# Mutating a nanobody against a TrkA C-terminal domain

The site on this TrkA C-terminal domain-containing protein from *Heyndrickxia sporothermodurans* posed a mixed chemical problem. Aromatic and aliphatic side chains on its strands lay beside charged loops, so a binder had to cover nonpolar surface while satisfying nearby backbone groups and charges. All structures and changes in binding were computed, and none was checked experimentally.

Target sequence: MLKNKGDAFLEVELKKSSPFIAKTCAEIMNESDDYLLILLKRGEVLIRKDCMKEKLQAGDHLYLYGNKEAIQSAFQEDLRDEK

Starting nanobody: QVQLQESGGGLVQAGGSLRLSCAASERLPSNTIMGWFRQGPGKEREFAAAIFVTVGITYYADSVKGRFTISRDNDKNTVYLQMNSLKPDDTAVYYCAAFEIRGLKYYYEEEEYDYWGQGTQVTVSS

Here is the predicted structure of the unmutated complex.
């Protein structure tokens, strides 16, 4: 029961300024144990767990699951409205 | 508008099994979570199970882990709740619900769900 509190889904749309542009899904997943990339959506195309070689682009929608604070910290630039 | 319709409720003896179905009136978006909540007599509605429909990953409340299994048939826009080893405490109205993942979402919080069925009664006798 309590173990489900704090874990959440987060949808992140990558900005052109994102530090993740041109990195692969594998590179993102290798750097954290606190969340998972569940689904990558590019336009109407779904790129599932076979995205290991896929390079991320601006406008990609990442569907993440895990620790809320870890996700928000890792994707801080993409979640900001402006600077 | 998406409408959700539960079926499969009824009366069952303790230790028995029951399978609930929830049909959506149209194909749901790829980022849809579907789930089951339940409300027992005199209790608040609580989370039971959820599934990320497109990928099939499942989530369960501790009280039902190992006994309940959520599954889907995307061709029929339907999810199922297989309930085994039923106990009198499982007596409740079971509600099917759904939401799209947009921004930050908690699958176990009923406030996150945009679409709800009418509910189906499950009664487990001792």
């Amino acid at each position: 029961m309590l173990k489900n509190k704090g874990d959440a889904f987060l949808e992140v749309e990558l900005k052109k300024s994102s530090p993740f542009i041109a990195k692969t899904c594998a590179e993102i997943m290798n750097e954290s144990d606190d969340y998972l990339l569940i689904l990558l959506k590019r336009g109407e195309v779904l790129i599932r767990k076979d995205c290991m070689k896929e390079k991320l682009q601006a406008g990609d929608h990442l569907y993440l699951y895990g620790n809320k604070e870890a996700i928000q910290s890792a994707f801080q630039e993409d979640l900001r409205d402006e600077k | 508008q998406v409408q959700l319709q539960e079926s499969g409720g009824g009366l069952v003896q303790a230790g028995g099994s029951l399978r609930l179905s929830c049909a959506a009136s149209e194909r749901l978006p790829s980022n849809t979570i579907m789930g089951w909540f339940r409300q027992g007599p005199g209790k608040e509605r609580e989370f039971a199970a959820a599934i990320f429909v497109t990928v099939g990953i499942t989530y369960y409340a501790d009280s039902v882990k190992g006994r309940f299994t959520i599954s889907r048939d995307n061709d029929k826009n339907t999810v199922y709740l297989q309930m085994n080893s039923l106990k009198p405490d499982d007596t409740a109205v079971y509600y099917c619900a759904a939401f799209e993942i947009r921004g930050l979402k908690y699958y176990y919080e009923e406030e996150e769900y945009d679409y709800w069925g009418q509910g189906t009664q499950v009664t487990v006798s001792s």

Numbering is sequential along each chain, not by an antibody scheme. Every mutation was made in the binder, and each candidate was compared with its parent, the best design up to that point.

## L104N

In CDR3, L104 packed against target L10 and K68. The modeled complex suggested that L104N greatly loosened binding. No reliable pose emerged, probably because a polar amide replaced leucine's nonpolar contact surface poorly.

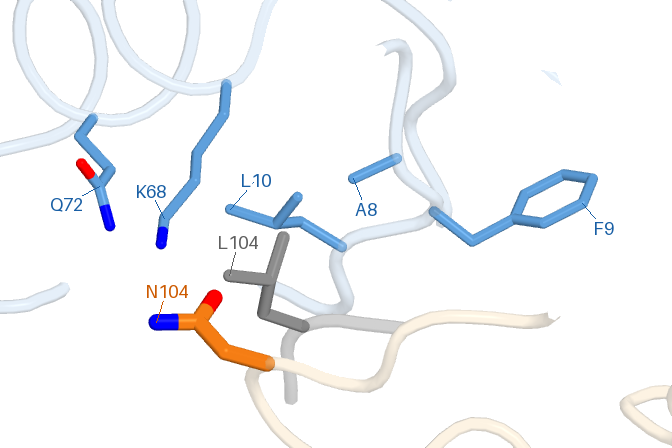
L104N near target L10 and K68, with the old side chain gray, the new one orange and target residues blue. Throughout, dashed lines are the polar contacts of just the one model drawn; the text counts only contacts that most of the models share.

## S30D+K105L

CDR1 residue S30 touched target L46, while K105 in CDR3 hydrogen-bonded backbone to backbone with target F9. The pair produced far looser predicted binding. The complex could not be placed confidently, and the old contacts did not explain why, since leucine retains those backbone groups.

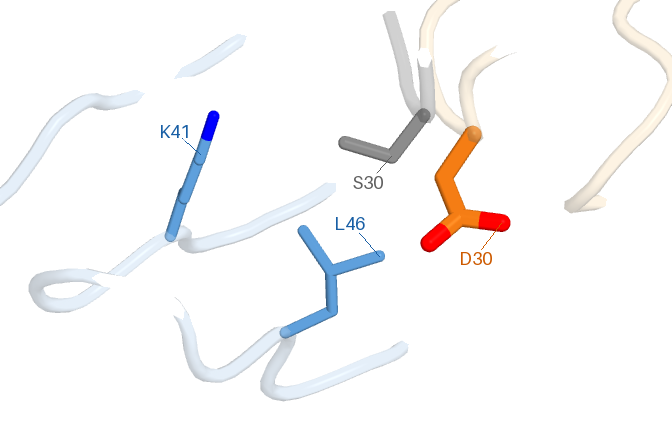
S30D beside target K41 and L46.

## F52L+Y106S

F52 in CDR2 rested on target F9, I38 and L39, and Y106 in CDR3 on target D7 and A8. The variant's modeled interaction lost much of the parent's strength. Its pose was unresolved; removing both rings plausibly left too little packing surface.

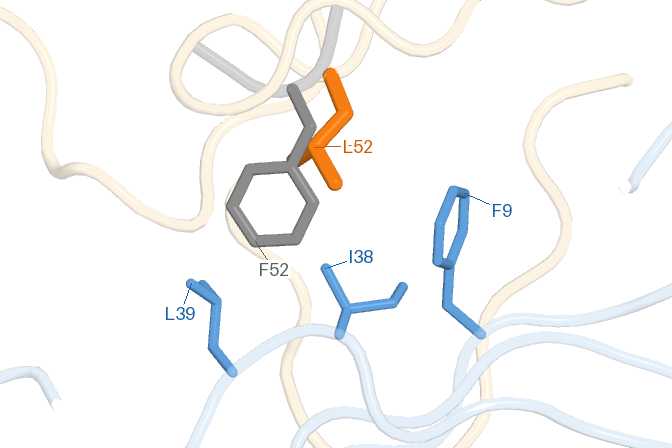
F52L beside target F9, I38 and L39.

## G103K

The backbone of CDR3 residue G103 hydrogen-bonded to target E11. Computationally, G103K bound very unfavorably relative to the parent. No dependable pose formed. Although lysine could complement glutamate's charge, this close backbone approach probably required glycine's small size or flexibility.

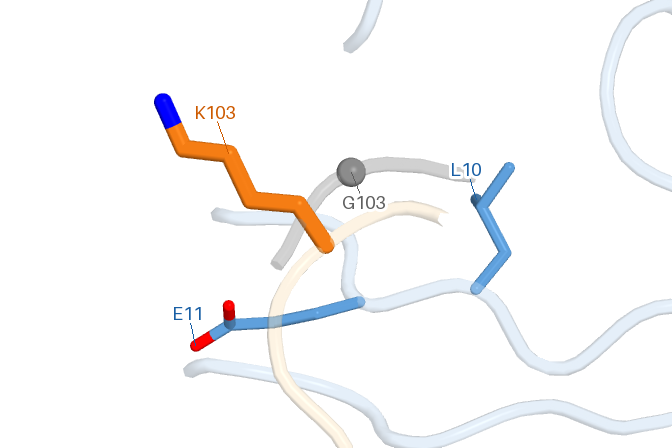
G103K beside target L10 and E11.

## L104E+Y107F

L104 lay against target L10 and K68; CDR3 residue Y107 hydrogen-bonded to target N4 and packed on F9 and Y65. Modeling indicated that these mutations sharply loosened binding. The pose was uncertain, perhaps because a carboxylate beside target L10 cost more than attraction to K68 could repay, although Y107F also removed a hydroxyl.

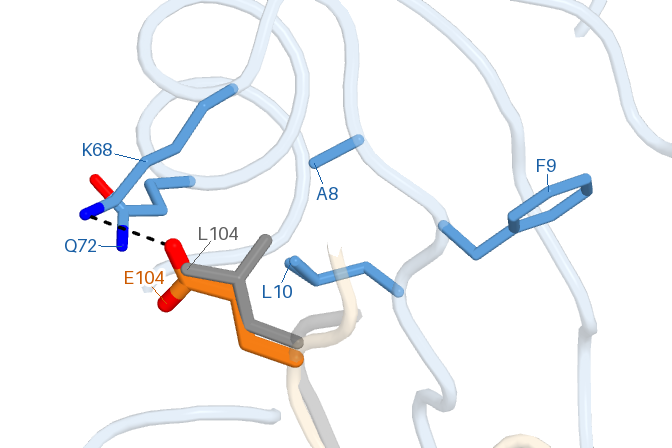
L104E near target L10 and K68.

## S30D+F99V+Y107H

S30 touched target L46, F99 in CDR3 had no persistent target contact, and Y107 engaged target N4, F9 and Y65. Together the mutations produced tighter predicted binding, and this candidate became the parent.

D30 still met target L46, and H107 kept the packing on target F9 and Y65 without the N4 bond. V99 stayed off the interface. Binder N31 gained a hydrogen bond to target Y63, while binder Y106 and Y108 shifted from target D7 toward K5 and G6. No single mutation could be credited, but D30's acceptance here suggested that K105L had caused the earlier loss.

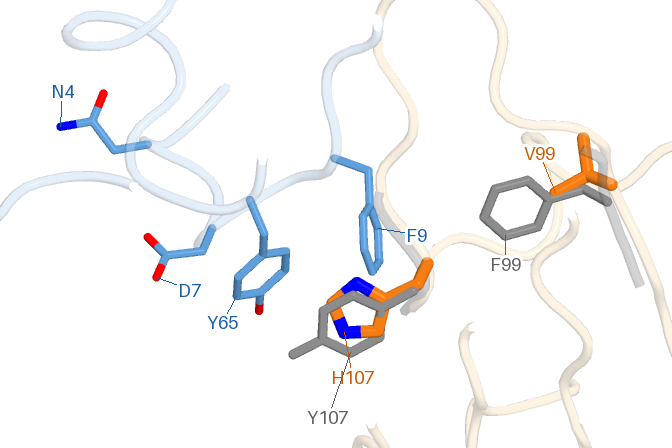
Y107H and F99V with target N4, D7, F9 and Y65.

## Y108F+E109P

In CDR3, Y108 packed on target G6 and hydrogen-bonded to its backbone, and E109 formed a salt bridge with target K5. The computed interaction lost considerable strength against the parent. No pose was trustworthy, consistent with deleting a hydroxyl and a charge while constraining the loop with proline.

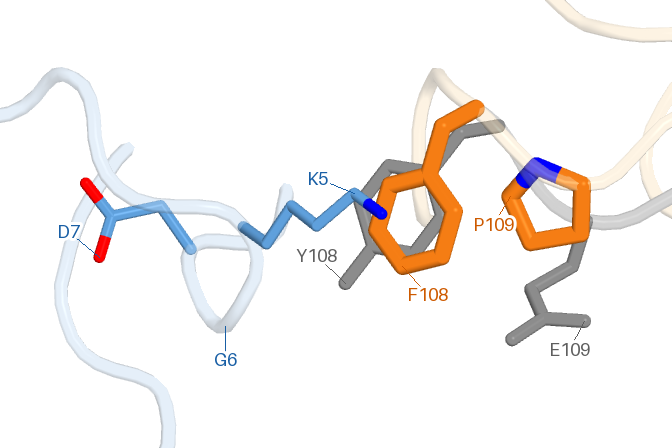
Y108F and E109P near target K5, G6 and D7.

## I101Y+Y106E

CDR3 residue I101 sat against target F9 and Y63, and Y106 against target K5 and A8. In the calculations, this binder compared very unfavorably with the parent. Its placement was indeterminate. Tyrosine may have crowded the target's rings, or glutamate may have sacrificed needed packing.

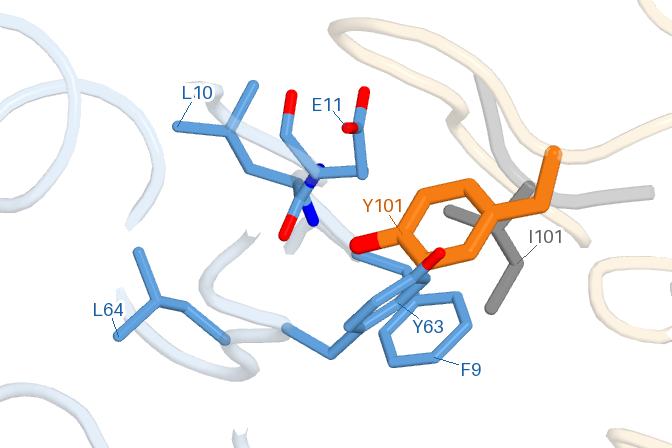
I101Y near target F9 and Y63.

## N31Y+G103H

N31 in CDR1 packed against and hydrogen-bonded to target Y63, while G103 bonded to target E11. The model suggested that the pair markedly loosened binding. No credible pose remained. Both side chains grew, and the G103K result made position 103 the likelier cause.

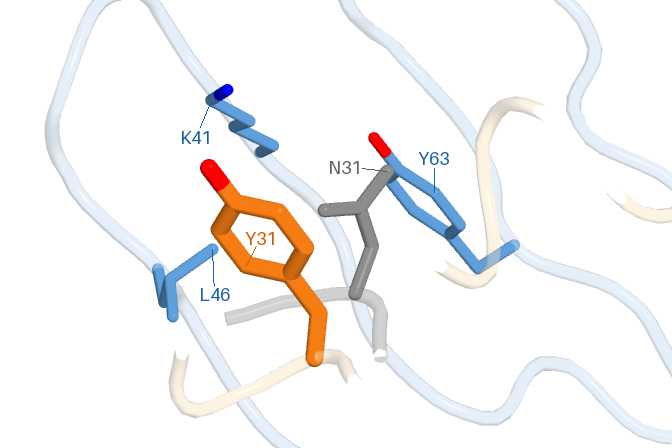
N31Y near target K41, L46 and Y63.

## N31A+E112D

N31 contacted target Y63, whereas E112 in CDR3 had no lasting partner on the target. These mutations gave tighter predicted binding and were carried forward. A31 still packed on target Y63 without the hydrogen bond, and binder F52 lost a contact with that ring; D112 remained unengaged. The bond was evidently dispensable, but the contacts did not explain the gain.

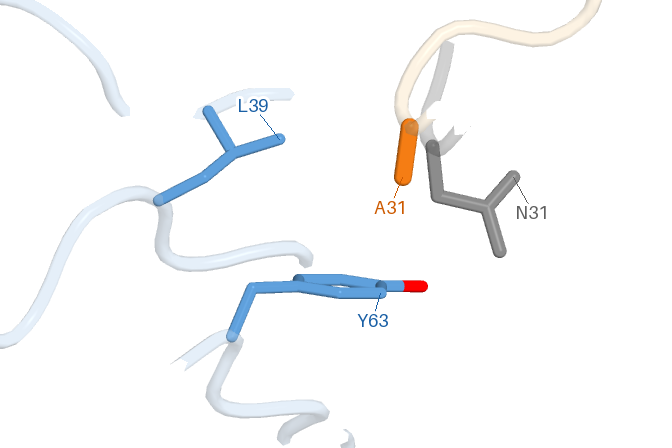
N31A beside target L39 and Y63.

## I33V+F52I+L104K

I33 in CDR1 touched target F9, F52 covered target F9, I38 and L39, and L104 met target L10 and K68. The variant's predicted interaction fell far below the parent's strength. It lacked a convincing pose. Smaller side chains probably uncovered target F9, and lysine may have been repelled by target K68.

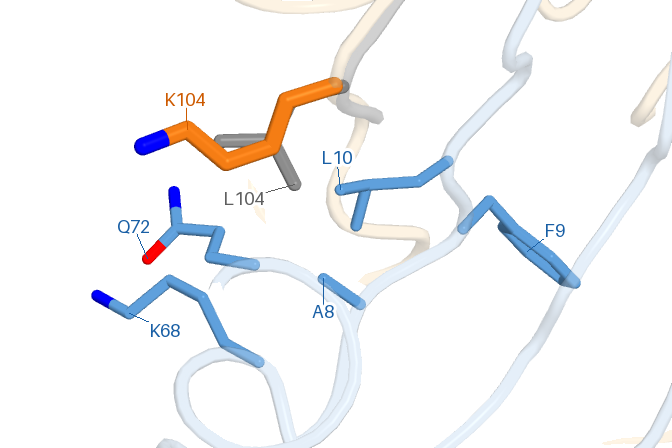
L104K near target L10 and K68.

## I57N

CDR2 residue I57 packed on target I38. Computationally, I57N bound favorably compared with the parent and replaced it. N57 only grazed target I38, while binder T54 gained a backbone hydrogen bond to target R48. Giving up this nonpolar contact may have let CDR2 settle into a better position.

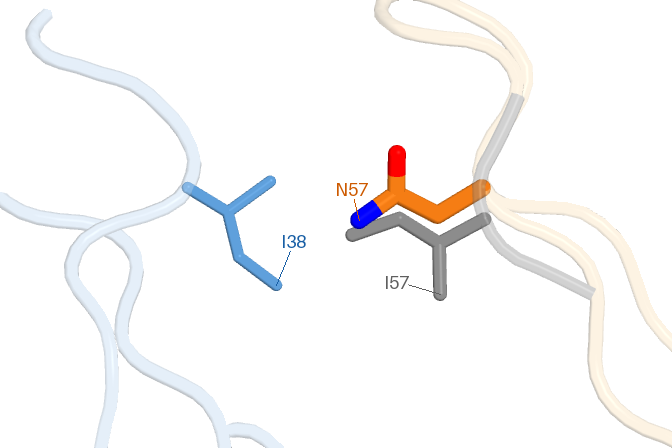
I57N beside target I38.

## F52L+Y59H+I101M

F52 spanned target F9, I38 and L39. Y59 in CDR2 lay on target F9 and Y65, and I101 on target F9 and Y63. The modeled complex pointed to substantially looser binding. H59 and M101 kept their partners, and H59 added a hydrogen bond to target Y65, but L52 reached only target I38. That reduced coverage was a plausible cause, though contacts along the target's K5 loop also shifted.

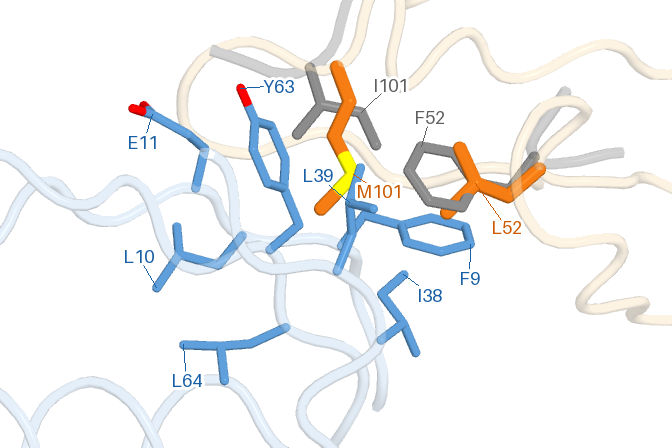
I101M and F52L near target F9, I38, L39 and Y63.

## N57I+L104F+H107F

N57 skimmed target I38, L104 met target L10 and K68, and H107 lay on target F9 and Y65. The combination produced much looser predicted binding. I57 regained its packing, F107 kept the same partners, and F104 additionally reached target I71 and Q72. However, binder G103 lost a hydrogen bond to target E11, and binder F52 lost target L39. The larger F104 may have displaced CDR3, although the candidate also reversed the favorable I57N.

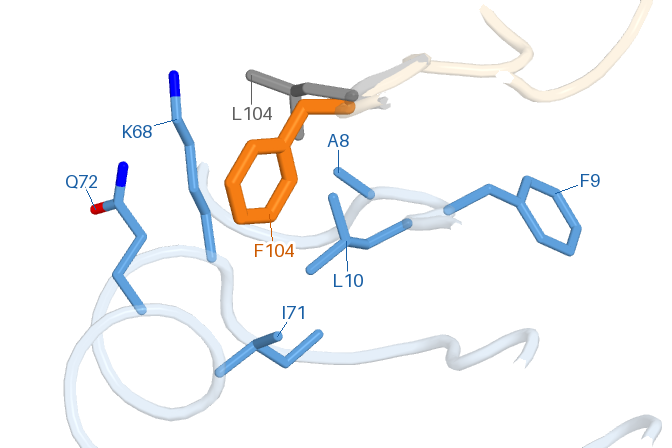
L104F near target L10, K68, I71 and Q72.

## F52L+Y59F+G103A

F52 and Y59 both packed on target F9 and its neighbors, and G103 bonded to target E11. The computed interaction was far weaker than the parent's. F59 retained its packing, but L52 lost target L39 and A103 no longer bonded to target E11. Salt bridges from binder D30 to target K41 and binder E109 to target K5 also disappeared. Even a methyl group at 103 may have been excessive, though F52L confounded that reading.

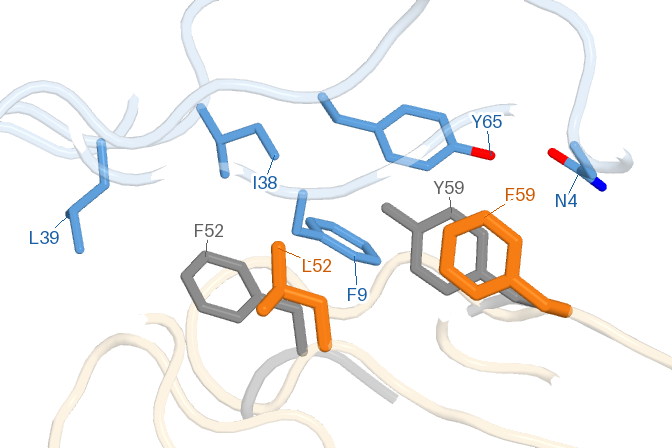
F52L and Y59F near target F9, I38, L39 and Y65.

## V55N+L104S+Y106P

V55 in CDR2 packed on target I38 and L39, L104 on target L10 and K68, and Y106 on target K5 and A8. This binder was computed to bind much less favorably than the parent. No pose was well supported, probably because both loops lost nonpolar surface and proline restricted CDR3.

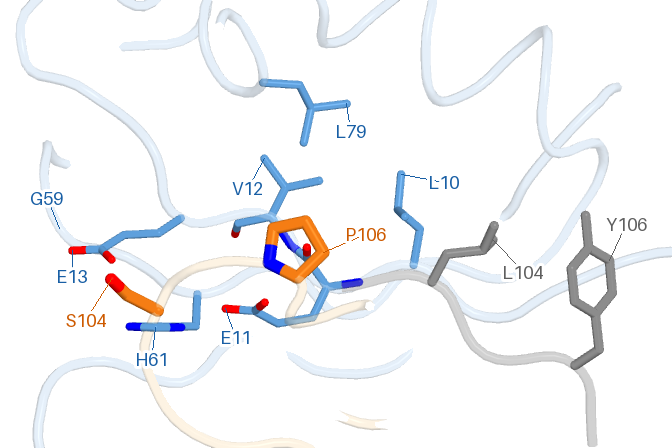
Y106P and L104S overlaid on the parent's pose, with target L10, E11, V12 and E13.

## I33V+R102Y+L104I

I33 touched target F9, CDR3 residue R102 brushed target E11, and L104 met target L10 and K68. Modeling suggested that the set severely loosened binding. The pose was again unreliable. Leucine's shape may have mattered as well as its hydrophobicity, but the other mutations could equally have been responsible.

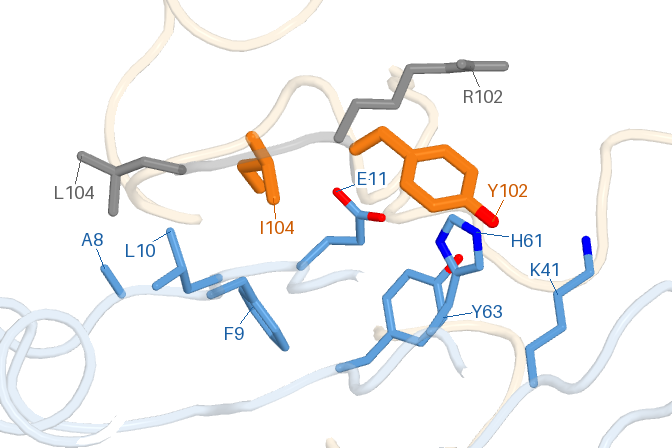
L104I and R102Y overlaid on the parent's pose, with target F9, L10, E11 and Y63.

## A31P+T54S+Y106N

A31 packed on target Y63, T54 in CDR2 made a backbone hydrogen bond to target R48, and Y106 lay on target K5 and A8. These mutations produced far looser predicted binding. P31 added contact with target L39, but S54 lost the R48 bond and N106 scarcely reached target D7 and A8. Binder D30 exchanged its salt bridge with target K41 for a backbone hydrogen bond. The loss probably reflected several weakened contacts.

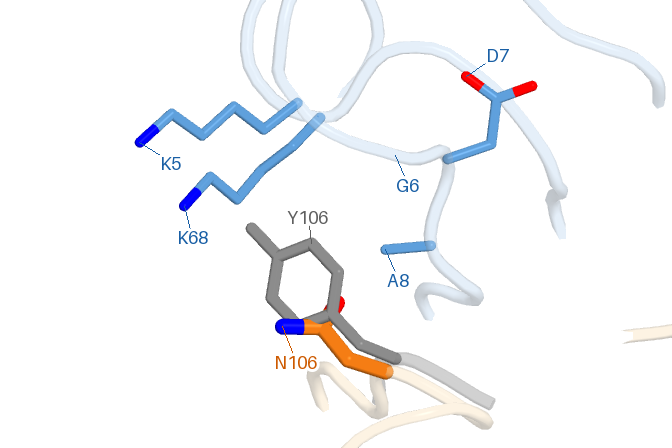
Y106N near target K5, D7 and A8.

## Final design and target preferences

The best design carried S30D+N31A+I57N+F99V+Y107H+E112D. It was predicted to bind far better than the starting nanobody, with moderate confidence in the interface.

Final sequence: QVQLQESGGGLVQAGGSLRLSCAASERLPDATIMGWFRQGPGKEREFAAAIFVTVGNTYYADSVKGRFTISRDNDKNTVYLQMNSLKPDDTAVYYCAAVEIRGLKYHYEEEDYDYWGQGTQVTVSS

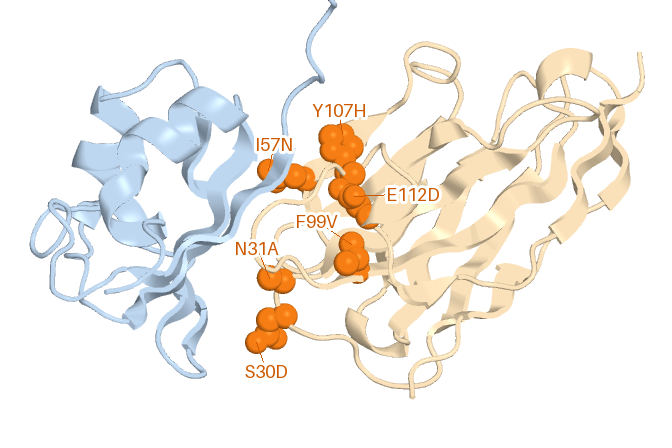
The final complex, with the target pale blue, the binder pale orange and side chains differing from the start as orange spheres.

The predictions favored nonpolar and aromatic cover of target F9 and the neighboring I38, L39, Y63 and Y65, supplied by binder I33, F52, V55, Y59, I101 and H107. Alanine sufficed at binder position 31, and asparagine was preferred to isoleucine at 57.

They also favored a CDR3 bound along the target's strand, with binder G103 and K105 pairing with the backbone of target E11 and F9, and binder L104 against target L10 and K68. Along the target's K5 to A8 segment, the favored designs kept tyrosines at binder positions 106 and 108. At the margins, binder D30 and E109 paired with target K41 and K5, although D30 also lay near the like charge of target E44.

The predictions argued most directly against lysine at 103 and asparagine at 104, each tested alone. Every other replacement of binder G103, L104, F52 or Y106 also accompanied a large predicted loss, but only in combinations, so the case for retaining those residues rested largely on recurrence.